# Swapping side chains on a minibinder for a DUF7661 protein

An aspartate on one of the target's helices sets a negative charge beside a patch of tyrosine and valine, near a loop of acidic and hydrophobic residues. This site belongs to a DUF7661 domain-containing protein from Gammaproteobacteria, and facing it is a helical minibinder of 80 residues. Nothing here is measured: all structures and binding effects are computational predictions.

Target sequence: MKFDIYGRKILEVVRSNGEWLALYPGSGGTKRKAEDIVIPEHLSEDELEEYIADVFHEWATPERSEVRRV

Starting binder: QNAAAFLRALYNRELWYPLLRALERQIDELGDSEKARELRERVESIRRALAAGEIGNIRPKIVYVNNEIKRARYRRARAQ

Predicted starting complex, target first:
């Protein structure tokens, strides 16, 4: 699943080996591990949007005020 | 607070103890709360792991503490 974080970056989140893996798109279609967030393994899928919104709250602007699943 | 400086410190082991001290100062600024006490305990656990030479998972642990500090600052700012 993918999240648009306040219009600034797209974060892909994948469940893998009992963990949440967070990825940013790289050049040439490759993906790189997001190094600025760790998503607790116990969060359900329904809790991801709020967690991501909280961690990156400083990226919000009046014009781009939401984290959205895309 | 400075995302580029944080990432530079995260990938320079010589800066891990200074980074932990910076995190502790930020936790102290949150005041006295259950979350702040939990985060202090997590920083102490990281210090023990470093002292024991257990460096394999240090970066994710530091990132998590930093994430939780940012979340706590957001909630505190909204409460004021």
């Amino acid at each position: 699943m993918k999240f648009d974080i306040y219009g600034r970056k797209i974060l892909e989140v994948v469940r893998s080996n009992g963990e949440w893996l967070a990825l940013y798109p790289g050049s040439g279609g490759t993906k790189r591990k997001a190094e600025d967030i760790v998503i607790p393994e116990h969060l359900s899928e329904d809790e991801l949007e709020e967690y991501i919104a909280d961690v990156f709250h400083e990226w919000a602007t009046p014009e781009r005020s939401e984290v959205r699943r895309v | 607070q400075n995302a580029a400086a944080f990432l530079r410190a995260l990938y320079n082991r010589e800066l891990w103890y200074p980074l932990l001290r910076a995190l502790e100062r930020q936790i102290d600024e949150l005041g006295d709360s259950e979350k702040a006490r939990e985060l202090r305990e997590r920083v102490e656990s990281i210090r023990r792991a470093l002292a024991a030479g257990e460096i394999g998972n240090i970066r994710p642990k530091i990132v998590y503490v930093n994430n939780e500090i940012k979340r706590a600052r957001y909630r505190r700012a909204r409460a004021q």

At the start, the binder's fourth helix lays V63, Y64 and N67 along the target loop from D36 to P40, and R71 and Y74 against the target helix bearing that aspartate, D54. From the binder's first helix, L7 and Y11 reach target E35. Each mutant is made from the baseline, the best design so far, and compared with it.

## R to K at position 71

Problem: After R to K at position 71, does the binder bind the target more or less avidly?

Solution: Apparently neither; predicted binding looks unchanged, and the baseline stays. Lysine still rests against target Y51 and D54, though it loses arginine's salt bridge to D54 and contact with target V55. A long, positive side chain may be enough.

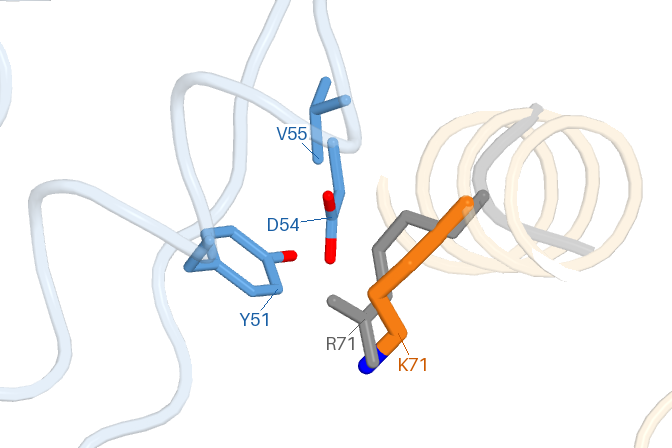
R to K at position 71 with target Y51, D54 and V55; the old side chain is gray, the new one orange and target residues blue. Each close-up shows one of several predicted models, with close polar atoms joined by dashes; the text follows the consensus of the predictions, so the two can differ.

## N to E at position 67

Problem: Might you tell me if N to E at position 67 makes this a weaker binder?

Solution: Yes, a far weaker one by prediction, so N67 stays. Asparagine hydrogen-bonds to the backbone of target D36 and V38 while nestling against I37 and V55. With glutamate, no reliable complex emerges, perhaps because its carboxylate cannot donate a hydrogen bond and is costly to bury.

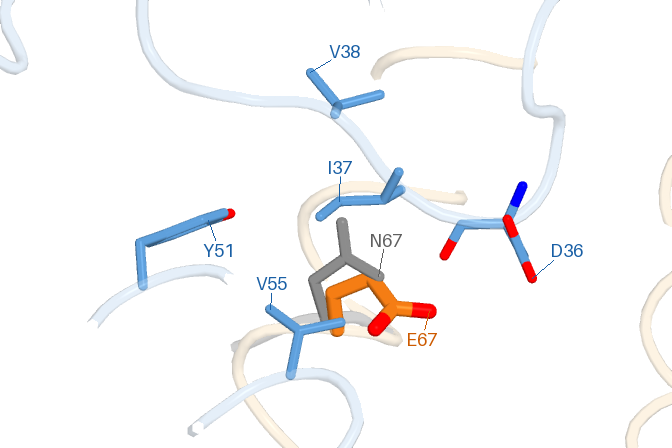
N to E at position 67, overlaid on the baseline pose, with target D36, I37, V38, Y51 and V55.

## L to V at position 10

Problem: Is L to V at position 10 likely to make the binder stickier?

Solution: No, predicted binding is about the same, and the swap is not kept. This first-helix leucine only grazes target E35. The shorter valine makes no lasting contact, while binder L7 picks up one with target D36.

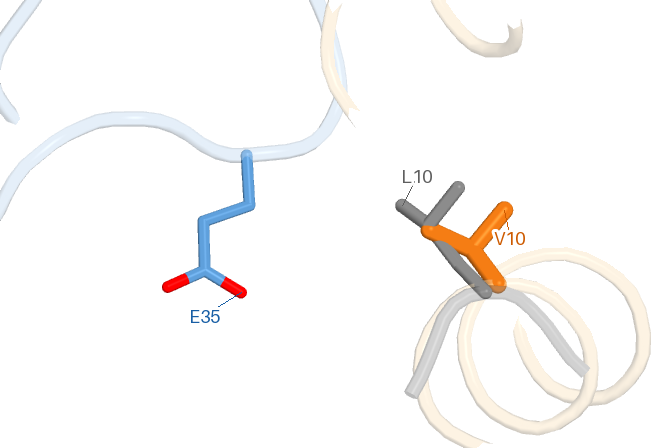
L to V at position 10 with target E35.

## N to L at position 67

Problem: After N to L at position 67, is binding more or less avid?

Solution: Far less avid, the prediction says, and the swap is dropped. The mutant has no dependable placement on the target. Leucine is close to asparagine in size but cannot hydrogen-bond to the target loop's backbone, so filling the space appears insufficient.

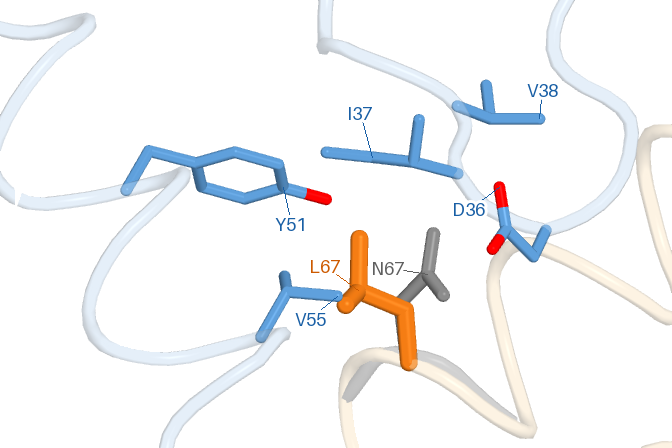
N to L at position 67, overlaid on the baseline pose, with target D36, I37, V38, Y51 and V55.

## Y to A at position 11

Problem: I wonder whether Y to A at position 11 weakens the binder.

Solution: It is not weaker, just equivalent as modelled, and Y11 remains. Tyrosine leans on target E35 and hydrogen-bonds to it, whereas alanine falls short of the target. That first-helix contact seems to contribute little.

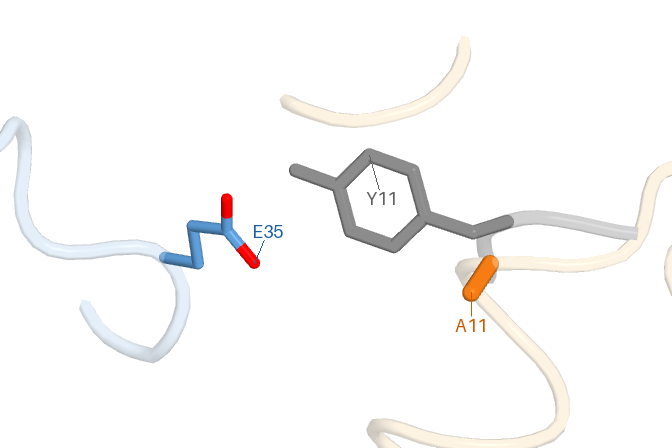
Y to A at position 11 with target E35.

## Y to F at position 64

Problem: Is Y to F at position 64 likely to make the binder stickier?

Solution: No, computed binding is about unchanged, and the baseline stands. Tyrosine lies against target V38 and P40. Phenylalanine, lacking the hydroxyl, keeps only the V38 contact, which apparently suffices in this design.

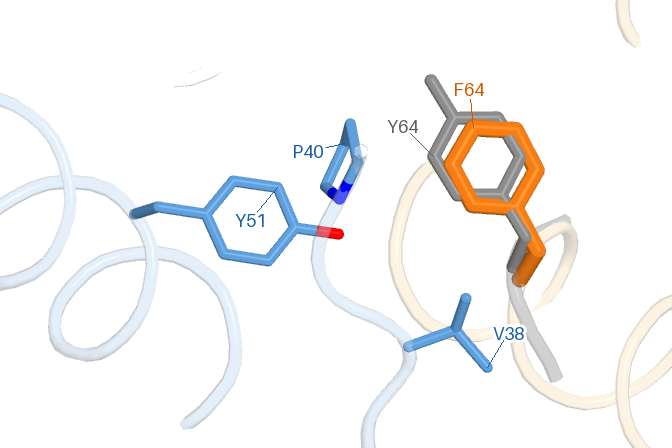
Y to F at position 64 with target V38, P40 and Y51.

## P to R at position 60

Problem: After P to R at position 60, does the binder bind more or less avidly?

Solution: More avidly, it seems from the prediction, and R60 joins the baseline. Proline only brushes target V38, while arginine settles against it, despite nearing the like charge of target K33. The gain may come from fuller packing, relieving the fourth helix of a proline, or adding positive charge opposite a mostly acidic site.

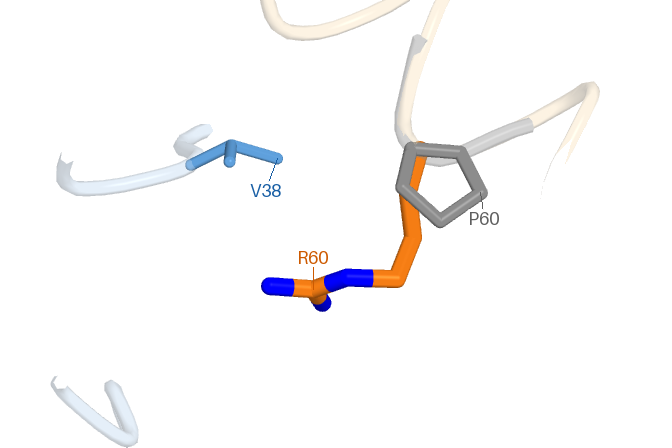
P to R at position 60 with target V38.

## Y to K at position 74

Problem: Could you tell me if Y to K at position 74 makes a weaker binder?

Solution: Not weaker, just equivalent in predicted binding, so Y74 stays. Lysine keeps tyrosine's packing against target D54 and H57 and adds a salt bridge to D54. Binder R75 loses its own bridge to that aspartate, so gain and loss may cancel.

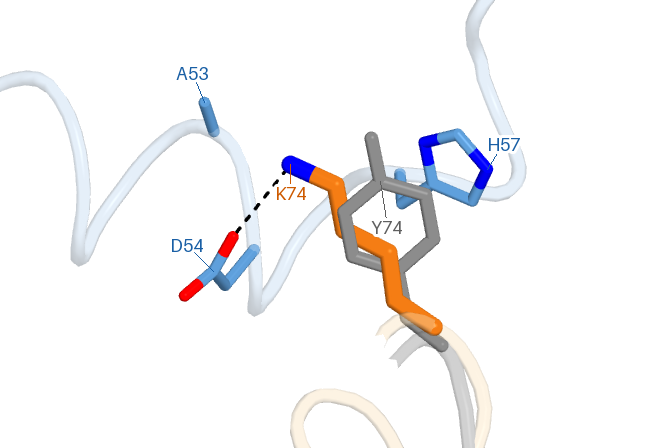
Y to K at position 74 with target A53, D54 and H57.

## Y to F at position 64, alongside R60

Problem: With R60 in the binder, is Y to F at position 64 likely to make it stickier?

Solution: No, it is now predicted to be less sticky, and tyrosine is retained. Either ring touches target V38 and P40, so the contacts do not explain the drop. A swap that is neutral on one baseline need not be neutral on another.

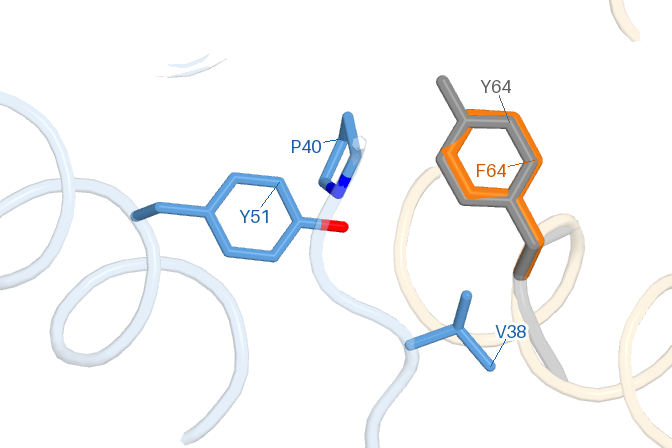
Y to F at position 64 with target V38, P40 and Y51.

## R to E at position 71

Problem: After R to E at position 71, is the target bound more or less avidly?

Solution: Far less avidly, as computed, and R71 stays. Arginine forms a salt bridge with target D54, whereas the mutant finds no convincing bound arrangement. Glutamate would face that aspartate with a like charge, probably turning attraction into repulsion.

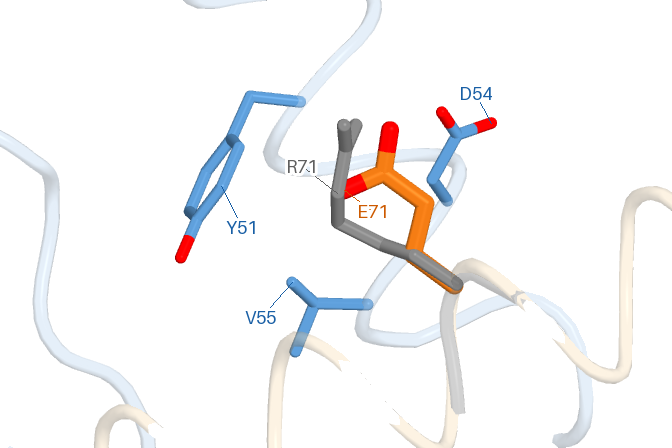
R to E at position 71, overlaid on the baseline pose, with target Y51, D54 and V55.

## N to E at position 67, alongside R60

Problem: I wonder if N to E at position 67 weakens the binder that carries R60.

Solution: Yes, it is predicted to be far weaker, and the swap is discarded. Again no reliable complex forms. Binder R60 apparently cannot make up for losing asparagine's hydrogen bonds to the backbone of target D36 and V38.

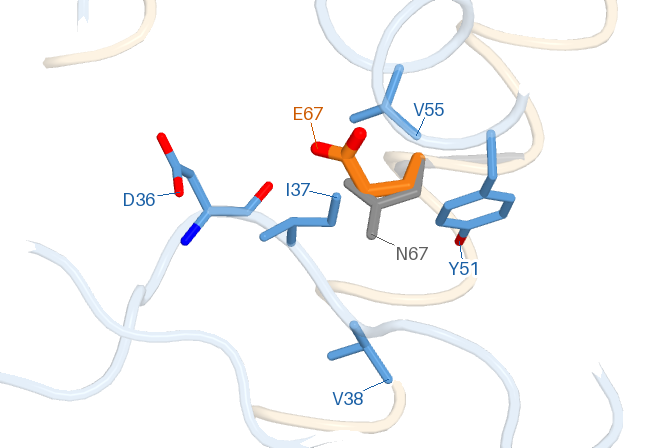
N to E at position 67, overlaid on the baseline pose, with target D36, I37, V38, Y51 and V55.

## R to I at position 60

Problem: Is R to I at position 60 likely to make the binder stickier?

Solution: No, it is expected to be less sticky, so R60 remains. Isoleucine still meets target V38 and removes the like-charge pairing with target K33. This suggests that arginine's advantage involves its charge or reach, beyond touching V38 or replacing proline.

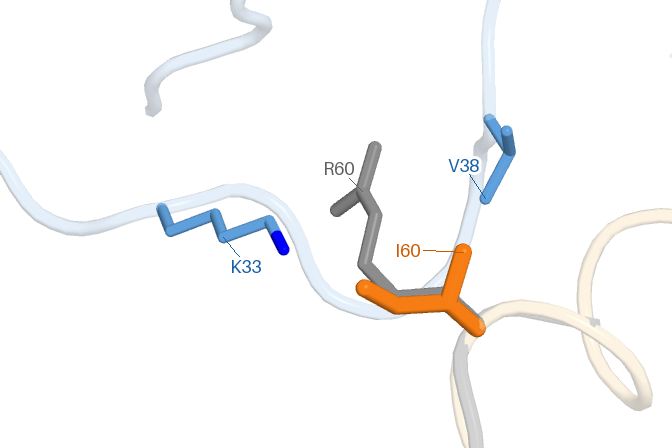
R to I at position 60 with target K33 and V38.

## N to V at position 67

Problem: After N to V at position 67, does the binder hold on more or less avidly?

Solution: Far less avidly in the model, and N67 is kept. Valine might seem to suit target I37 and V55, yet the mutant cannot be placed with confidence. Like leucine and glutamate, it lacks the amide that bonds to the target backbone, the likeliest common cause.

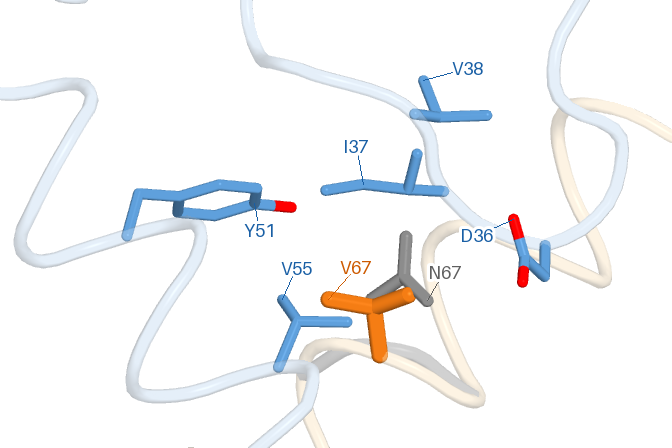
N to V at position 67, overlaid on the baseline pose, with target D36, I37, V38, Y51 and V55.

## K to Q at position 35

Problem: Might you tell me if K to Q at binder position 35 weakens binding?

Solution: Yes, predicted binding is far weaker, and the lysine stays. It sits on the binder's third helix without any persistent target contact, yet the glutamine mutant has no trustworthy docking position. The contacts leave this result unexplained.

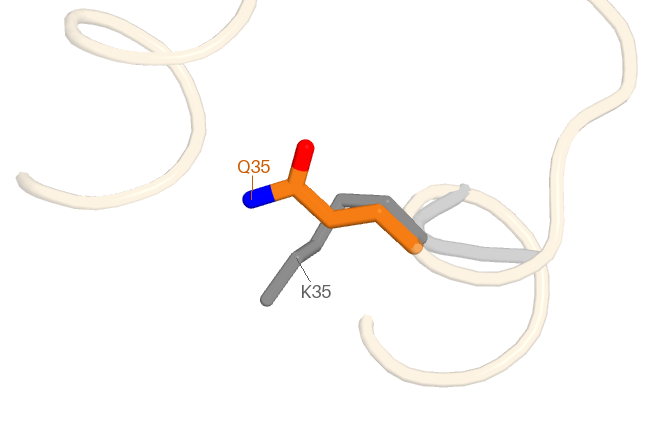
K to Q at binder position 35, overlaid on the baseline pose, with no target residue near enough to draw.

## L to Q at position 7

Problem: Is L to Q at position 7 likely to make the binder stickier?

Solution: No, modelled binding is about unchanged, and L7 remains. In this baseline leucine only skims target E35, while glutamine hydrogen-bonds to its backbone. The new bond may merely replace one that water would supply.

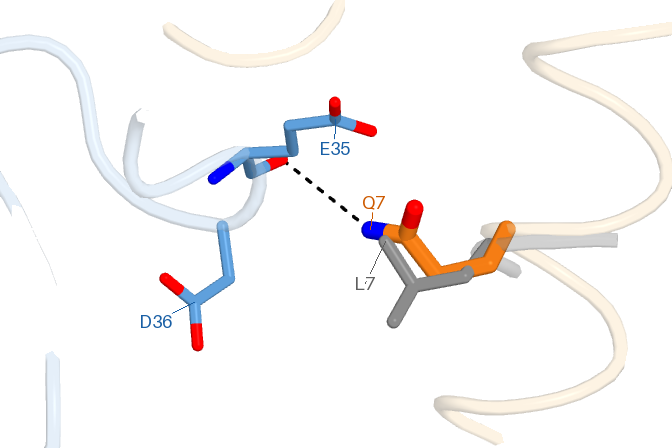
L to Q at position 7 with target E35 and D36.

## L to E at position 10

Problem: After L to E at position 10, is binding more or less avid?

Solution: Less avid, the computation suggests, so L10 stays. Leucine's faint touch on target E35 disappears, binder Y11 lets go of E35, and binder R59 takes it up through packing, a salt bridge and a backbone hydrogen bond. Since valine also loses contact here without a penalty, glutamate's negative charge near an acidic loop is the more plausible cause.

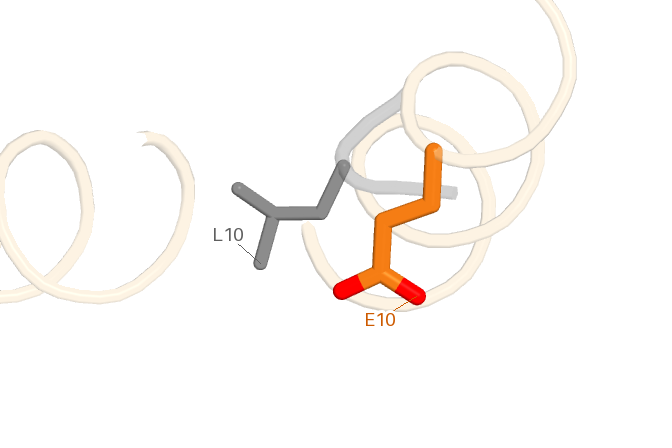
L to E at position 10, with the old binder overlaid on the new pose and no target residue near enough to draw.

## R to T at position 71

Problem: I wonder whether R to T at position 71 makes a weaker binder.

Solution: Yes, a far weaker one as predicted, and the swap is set aside. No credible complex replaces the one in which arginine spans target Y51, D54 and V55. Threonine is short and neutral, so the position seems to need length and positive charge, beyond simply avoiding an acid.

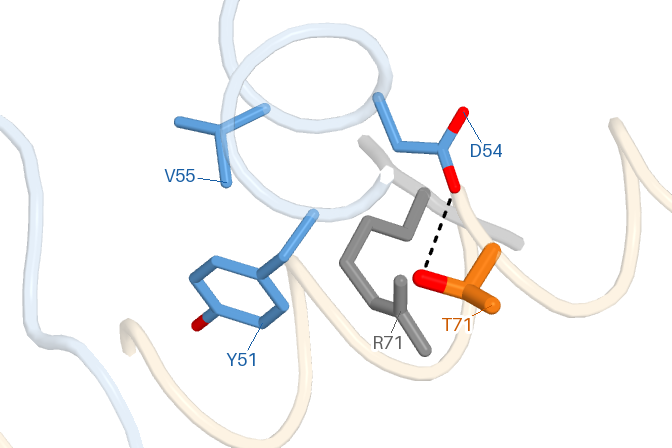
R to T at position 71 with target Y51, D54 and V55.

## R to H at position 75

Problem: Is R to H at position 75 likely to make the binder stickier?

Solution: No, it is predicted to be far less sticky, and R75 stays. This fourth-helix arginine forms salt bridges with target E50 and D54, while the mutant lacks a well-defined binding mode. Histidine, shorter and mostly uncharged at neutral pH, probably cannot link those acids.

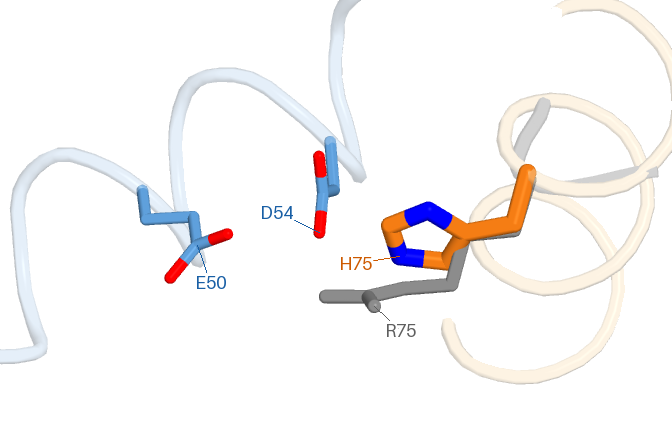
R to H at position 75, overlaid on the baseline pose, with target E50 and D54.

## E to L at position 68

Problem: After E to L at position 68, does the binder bind more or less avidly?

Solution: More avidly, by prediction, and L68 enters the baseline. Glutamate hardly reaches target Y51, leucine makes no lasting target contact, and binder R71 loses its packing with target V55, so the contacts do not explain the gain. Removing a negative charge near an acidic surface, or steadying the fourth helix, may account for it.

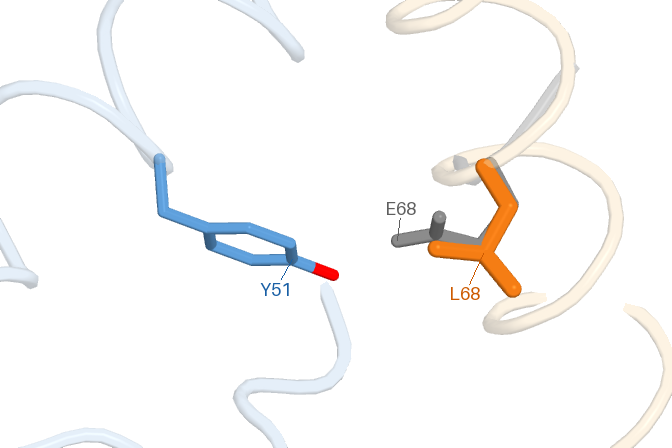
E to L at position 68 with target Y51.

## The resulting design

The best design combines P to R at position 60 with E to L at position 68. It is predicted to bind far better than the starting binder, and its interface is modelled with confidence.

Final binder: QNAAAFLRALYNRELWYPLLRALERQIDELGDSEKARELRERVESIRRALAAGEIGNIRRKIVYVNNLIKRARYRRARAQ

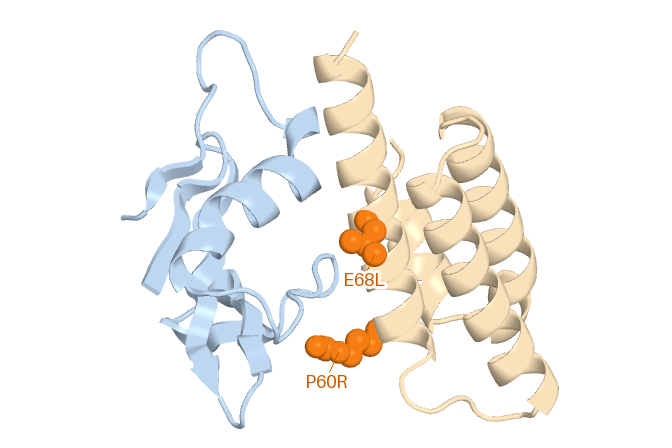
The whole final complex, with the target pale blue, the binder pale orange and the side chains that differ from the start as orange spheres.

## What does this target want from a binder?

The predictions favor an interface carried by the binder's fourth helix. Position 67 calls for asparagine, whose amide bonds to the backbone of target D36 and V38. Position 71 needs a long, positive side chain, arginine or lysine, facing target D54, and position 75 favors arginine bridging target E50 and D54.

Around target V38, the models prefer arginine at binder position 60 and, with it, tyrosine at 64; binder V63 packs there too but is untested. Leucine does better than glutamate at binder position 68, and binder K35 is worth keeping although its role is unclear. Binder positions 7, 11 and 74 each tolerate the swap tried, and position 10 accepts valine.

The predictions argue against glutamate at binder positions 10, 67, 68 and 71, against leucine or valine at 67, and against short or uncharged replacements for the arginines that face the target's acidic helix.